Researcher: The target is a tail protein from a viral metagenome: MAEGSVTVTTAATLIVAANPGREELVIESDTAFLWGITSSLATTNGINLAANDMLIFSTDARSYKGPVYGIVGSSTAHVHYVEILRQ

The starting binder is a nanobody, numbered sequentially along its chain: QVQLQESGGGLVQAGGSLKLSCTASGLTRLLYTMGWFRQIARKKREFVASIIRGGGSTNYLDSVKGRFIISRDDAKNTLYLQMNSLKPEDTAVYYCAAGRGIRAENFEKNAAYWGQGTQVTVSS

Computed backbone of the complex, before any changes:
Amino acid sequence: MAEGSVTVTTAATLIVAANPGREELVIESDTAFLWGITSSLATTNGINLAANDMLIFSTDARSYKGPVYGIVGSSTAHVHYVEILRQ
Amino acid sequence: QVQLQESGGGLVQAGGSLKLSCTASGLTRLLYTMGWFRQIARKKREFVASIIRGGGSTNYLDSVKGRFIISRDDAKNTLYLQMNSLKPEDTAVYYCAAGRGIRAENFEKNAAYWGQGTQVTVSS
Repeated sequence: MAEGSVTVTTAATLIVAANPGREELVIESDTAFLWGITSSLATTNGINLAANDMLIFSTDARSYKGPVYGIVGSSTAHVHYVEILRQ
Repeated sequence: QVQLQESGGGLVQAGGSLKLSCTASGLTRLLYTMGWFRQIARKKREFVASIIRGGGSTNYLDSVKGRFIISRDDAKNTLYLQMNSLKPEDTAVYYCAAGRGIRAENFEKNAAYWGQGTQVTVSS
């Protein structure tokens, strides 16, 4: 299990890198932010995660193992994640 | 499917101590946060304490801080609440709760699974 936090800014910010060993990923922040799965993330194409809501990538057999990026329109968001690893 | 079962409630004199337990079963690997709420008679249910897996972060209701200690044993899927220096105003039904959120501070919003509750009565 790996966990951490990232300060997401007005530029596309990597929250968690790709990890082929990932089984589950949960992301949460006390500040709303936009997320995406490529470095092309922008405020015009990101998917909203509301403050204090959960973003969960989880499957029984396979989970999304790629990177997740964040961005905000102004200021910053302090984004927390927990990554559960296979084994 | 998650099931939570509380135990350890009872009658205790003011100033005394009591330890509550909550055993989780089912899809317990999804329960990153766990915690306690209480229902005081004729009042809304209120948050008491929360803890993340591994025990590294906790959150407490201000009025219980320093008196109550939340802990968990992840290998046994068991959550605990050590209640010290109990007061009559702590009398309530205590509910175990769990959620998939990863921050103890958000547990009140993110709690999703609930036990049936255990009565704690503090006499003066």

Where do they meet?

Modeller: On target strands and neighbouring loops, where hydrophobic V26, M54, I56 and V82 lie among acidic E24, E28 and D53. The binder's CDR3 makes most of the contacts, with help from CDR1. All structures and outcomes here are computed predictions of the interface, not measurements.

Researcher: Binder R103 rests against target E28 and H80 and hydrogen-bonds to both. How does R103Y affect binding?

Modeller: Predicted binding suffers. The variant has no reliable pose, but tyrosine probably suits this acidic patch less than flexible, positive arginine.

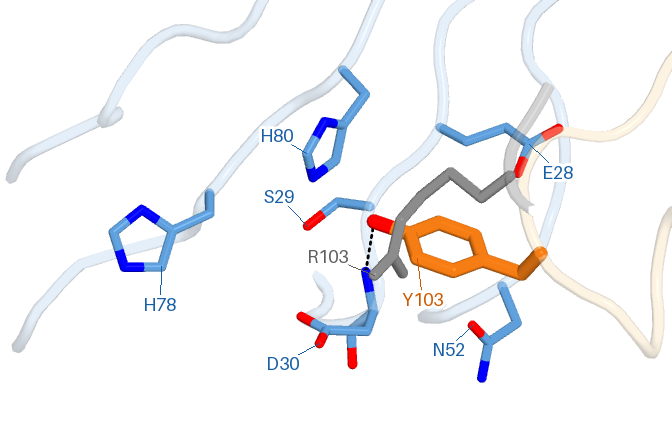
R103Y near target E28, D30 and H80, with the old side chain gray, the new one orange and target residues blue. Here and below, any dashes link polar atoms that lie close in one sampled model; the text goes by what most predictions agree on, which may be fewer bonds.

Researcher: Binder N110 hydrogen-bonds to target E28 and touches M54. Should N110L enhance or reduce affinity?

Modeller: It is expected to reduce it, and the placement becomes uncertain. Leucine's side chain cannot hydrogen-bond, which may matter here.

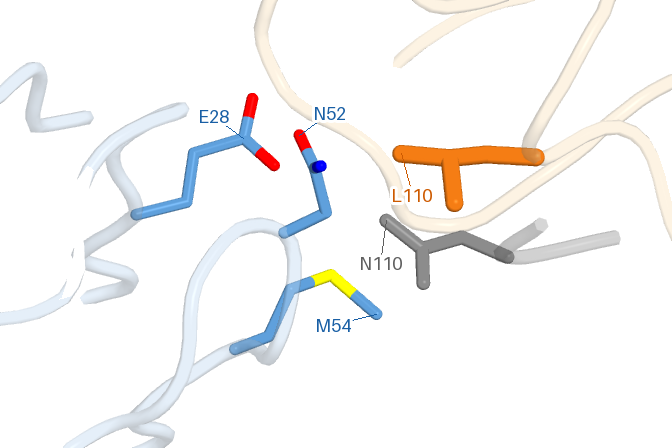
N110L beside target E28, N52 and M54.

Researcher: T33, in CDR1, has no consistent target contact. Does T33I weaken or strengthen the association?

Modeller: It weakens it in the prediction, leaving no dependable pose. The contacts do not explain why.

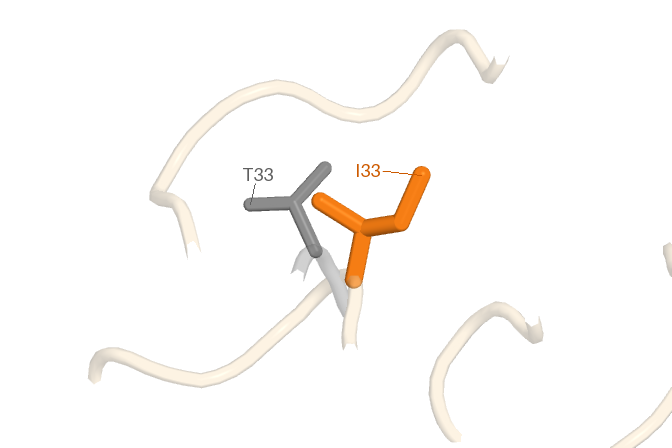
T33I, with no target residue close enough to draw.

Researcher: Binder G101 grazes target E28 and M54. Binder K109 salt-bridges to target D53, touches N52 and hydrogen-bonds to the A51 backbone. Does G101D+K109I reduce affinity?

Modeller: Yes, predicted affinity seems to decrease, and the pose is unresolved. Adding negative charge and removing positive charge could each hurt on an acidic surface, but their effects cannot be separated.

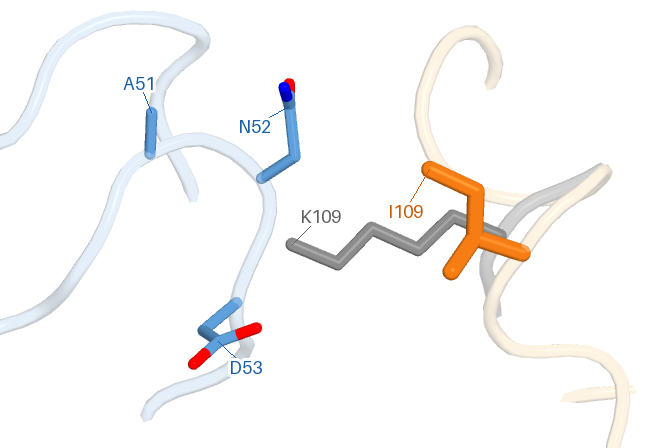
K109I, laid onto the parent's pose, near target A51, N52 and D53.

Researcher: Binder R29 brushes target E23 and I84. Binder I102 nestles among target V26, I27, E28, H80, Y81 and V82, with a backbone hydrogen bond to E28. What does R29A+I102G do?

Modeller: Modelled binding suffers, with no clear placement. Glycine plausibly empties a hydrophobic seat and loosens CDR3, though R29A may contribute.

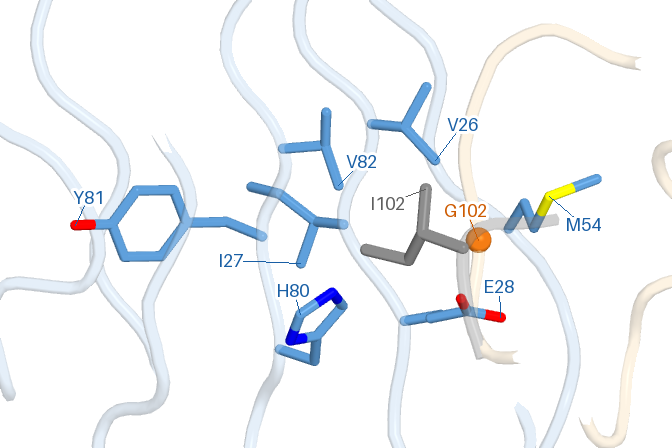
I102G among target V26, I27, H80, Y81 and V82.

Researcher: Binder Y32 lies against target M1 and V82 and hydrogen-bonds to E3. Binder R100 salt-bridges to target E24 and touches I56. Is Y32K+R100H affinity-enhancing or affinity-reducing?

Modeller: It is expected to be reducing, and no trustworthy pose emerges. Lysine lacks the ring and histidine is mostly uncharged, so lost packing or a lost salt bridge could be responsible.

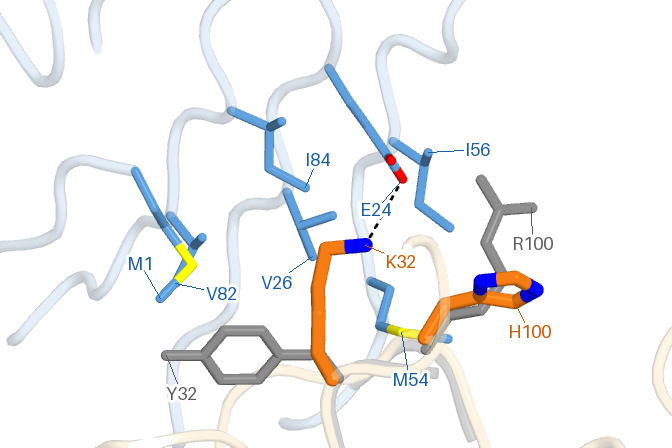
Y32K+R100H near target M1, E24, I56 and V82.

Researcher: A112, in CDR3, makes no lasting target contact. Does A112D weaken or strengthen the association?

Modeller: It is predicted to weaken it, leaving the placement in doubt. No direct contact accounts for that.

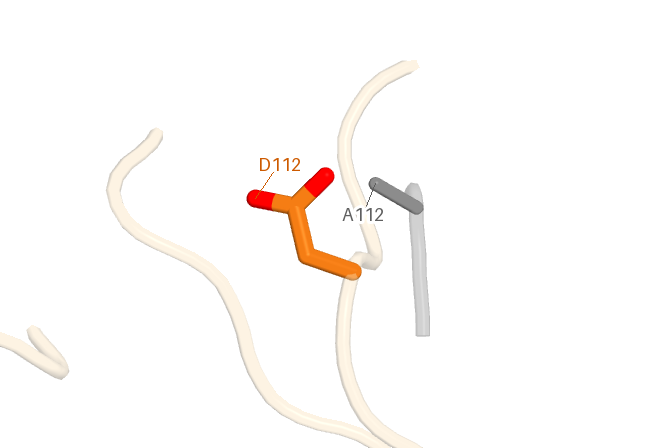
A112D, with no target residue near enough to show.

Researcher: L30, in CDR1, only skims target E24. Does L30Y reduce affinity?

Modeller: No, predicted affinity seems to increase, and this variant becomes the parent. Y30 hydrogen-bonds to target E23 and lies against E24, T59 and I84, while binder R29 gains a hydrogen bond to the target's L85 backbone. The longer, hydroxyl-tipped ring apparently reaches a mixed polar and hydrophobic patch that leucine misses.

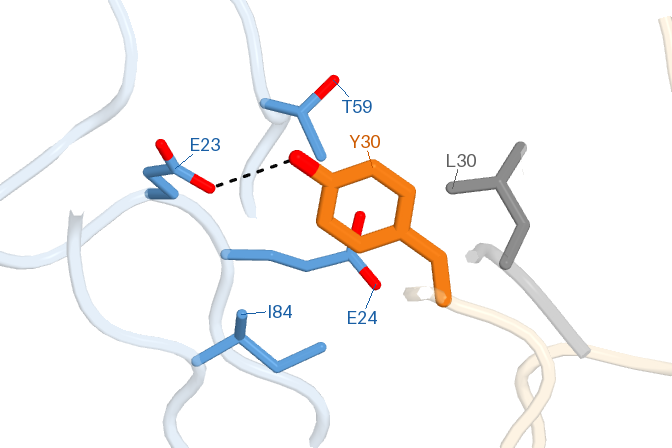
L30Y against target E23, E24, T59 and I84.

Researcher: Binder N106 hydrogen-bonds to target E28 and touches N52. What is the effect of N106L?

Modeller: Computed binding suffers against the new parent, with no settled pose. Leucine probably leaves the target's E28 carboxylate short of a partner.

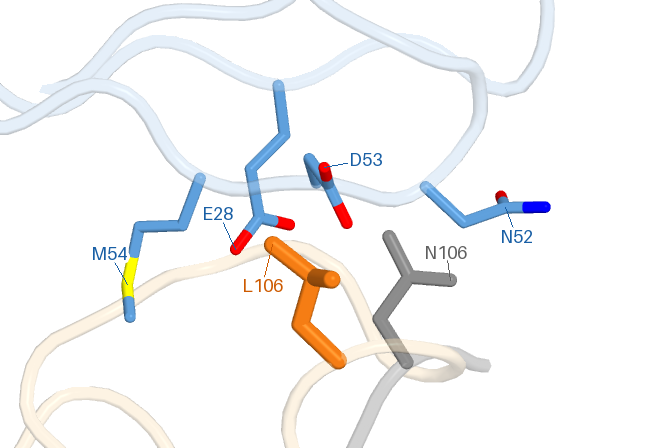
N106L, laid onto the parent's pose, near target E28 and N52.

Researcher: Binder G101 has only glancing contact with target E28 and M54. Should G101Y enhance or reduce affinity?

Modeller: It is expected to do neither, so glycine stays. Tyrosine presses against both residues, and the pose shifts. Binder R29 switches its salt bridge from target E23 to E24 and loses its bond to L85. Binder Y30 reaches target I56, and binder I52 replaces Y32 against target V82. The gains and losses seem to cancel.

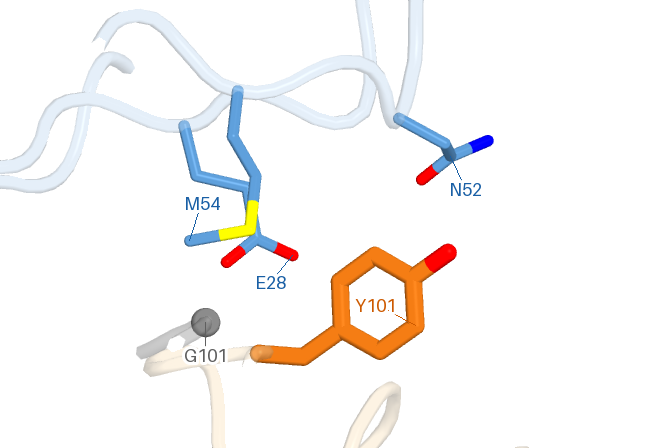
G101Y beside target E28, N52 and M54.

Researcher: Binder N110 still bonds to target E28 and touches M54. Does N110H weaken or strengthen the association?

Modeller: It strengthens it greatly in the prediction, and joins L30Y in the parent. H110 hydrogen-bonds to the target's N52 backbone and sits against D53 and M54. Binder R100 gains a hydrogen bond to target S58 and binder K109 meets target N52, though binder R103 loses its backbone bond to target E28. Histidine probably suits this loop by offering both a flat packing face and the hydrogen bonding that leucine lacks.

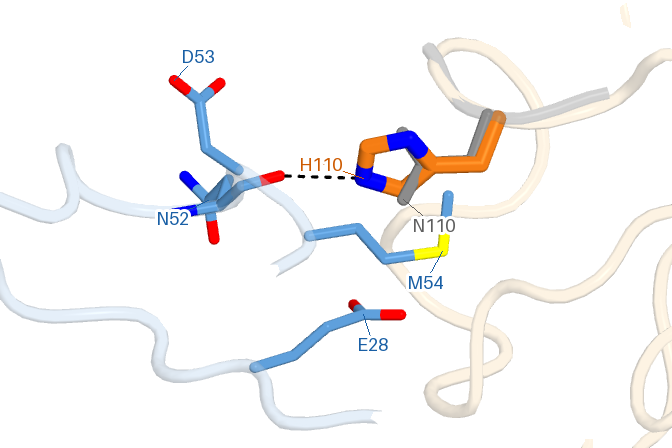
N110H against target N52, D53 and M54.

Researcher: With H110 holding that loop and binder R103 leaning on target E28 and H80, does R103H+H110K reduce affinity?

Modeller: Yes, predicted affinity seems to fall sharply, without a credible pose. Position 103 loses reach and most of its charge, while 110 loses its ring. Either could be responsible.

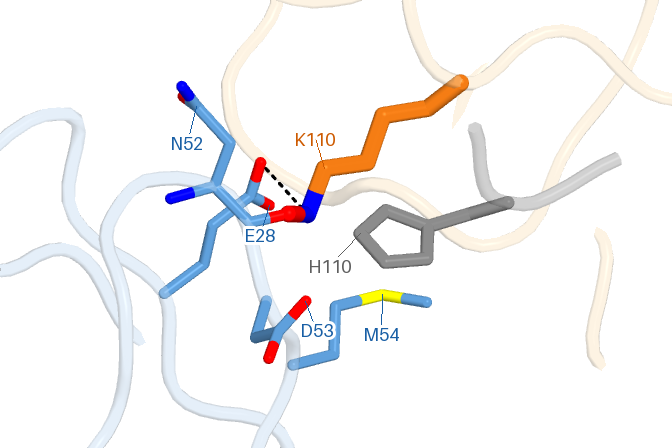
H110K near target E28, N52, D53 and M54.

Researcher: Binder N106 hydrogen-bonds to target E28 and N52 in this parent, and rests against N52. How does N106S affect binding?

Modeller: Predicted binding suffers badly. Serine keeps the E28 bond and still touches N52, but no longer bonds to it. Binder I102 loses target I27, and binder R100 trades its bond to target S58 for contact with V26. Binder R103 regains its backbone bond to target E28 and touches D30. In this parent, the losses apparently outweigh the gains.

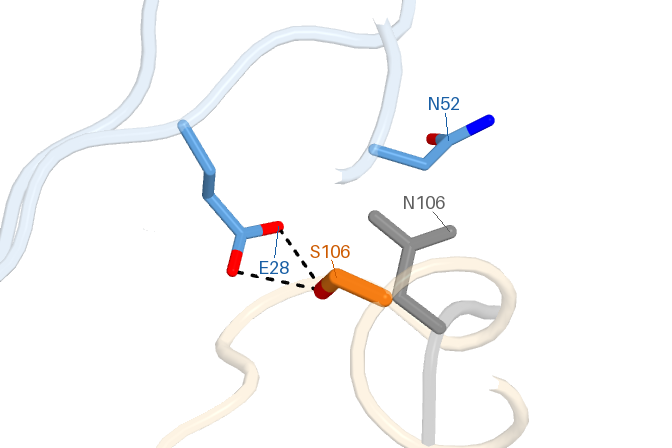
N106S beside target E28 and N52.

Researcher: Binder I102 still sits between the target strands carrying V26 and V82. Is I102V enhancing or reducing?

Modeller: It is expected to be strongly reducing, with no reliable placement. Valine is only one carbon smaller, which suggests that this seat needs a close fit.

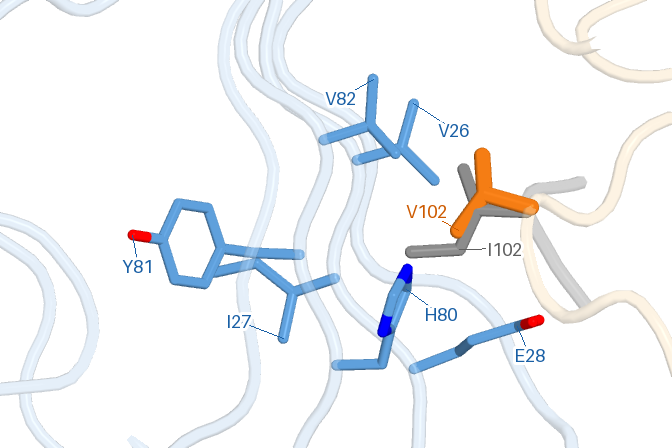
I102V among target V26, I27, E28, H80, Y81 and V82.

Researcher: Binder Y32 touches target M1 and V82 and bonds to E3, while binder N106 bonds to target E28 and N52. Does Y32N+N106S weaken or strengthen the association?

Modeller: It strengthens the modelled association, and both replacements enter the parent. N32 only brushes target V26, V82 and I84, and S106 bonds to target E28. Binder R103 now hydrogen-bonds to target N52 and touches D30, binder Y30 gains contact with target T59, and binder R100 loses its bond to target S58.

Since N106S alone fares far worse, Y32N makes the difference alongside serine, though its effect alone is unknown. Perhaps the smaller residue lets the loops settle so that R103 takes over the bond to target N52.

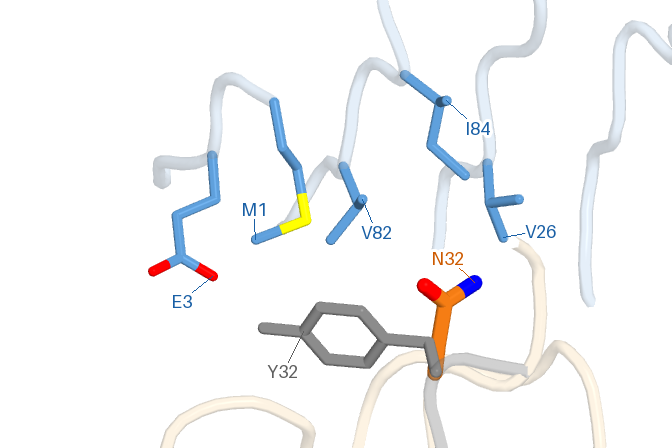
Y32N near target M1, E3, V26, V82 and I84.

Researcher: Binder R103 now lies along target E28, D30 and H80 and bonds to N52. Does R103W reduce affinity?

Modeller: Yes, predicted affinity seems to drop steeply, and the pose becomes uncertain. Like the other rings tried here, tryptophan probably cannot match arginine's charge and flexibility.

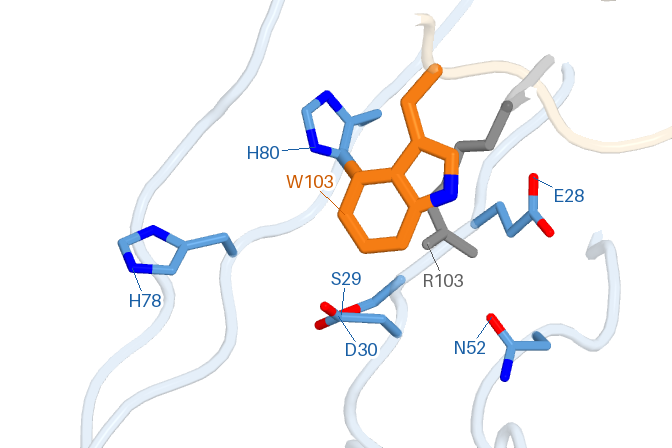
R103W near target E28, D30, N52 and H80.

Researcher: Which design is best overall?

Modeller: L30Y+Y32N+N106S+N110H, which has a confidently modelled interface and is predicted to bind far better than the start: QVQLQESGGGLVQAGGSLKLSCTASGLTRYLNTMGWFRQIARKKREFVASIIRGGGSTNYLDSVKGRFIISRDDAKNTLYLQMNSLKPEDTAVYYCAAGRGIRAESFEKHAAYWGQGTQVTVSS

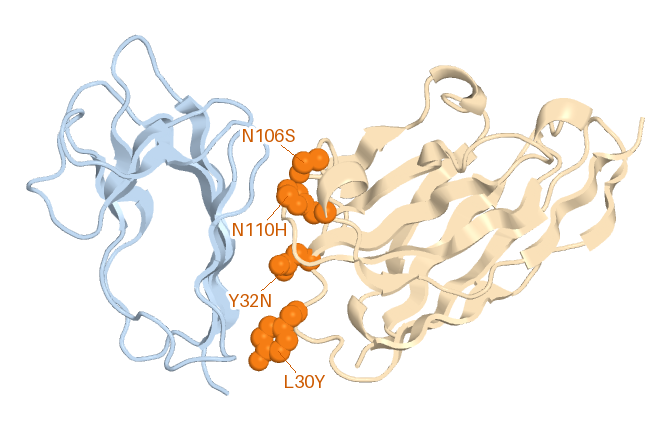
The final complex, with the target pale blue, the binder pale orange and side chains that differ from the start as orange spheres.

Researcher: What does this target want from a binder?

Modeller: The predictions favour isoleucine at binder position 102, fitted against target V26, I27, Y81 and V82. Positive binder residues meet the surrounding target acids: R29 with E23, R100 with E24, R103 with E28 and D30, and K109 with D53.

They also favour rings that can hydrogen-bond, with tyrosine at binder position 30 and histidine at 110. Position 106 suits a small polar donor to target E28, with serine favoured only alongside binder N32.

On the binder, they argue against shrinking 102, placing rings at 103, or putting leucine at 106 or 110. Variants that add aspartate to CDR3 or remove its salt bridges also fare worse, and even positions without steady contact, such as 33 and 112, are not automatically free to change.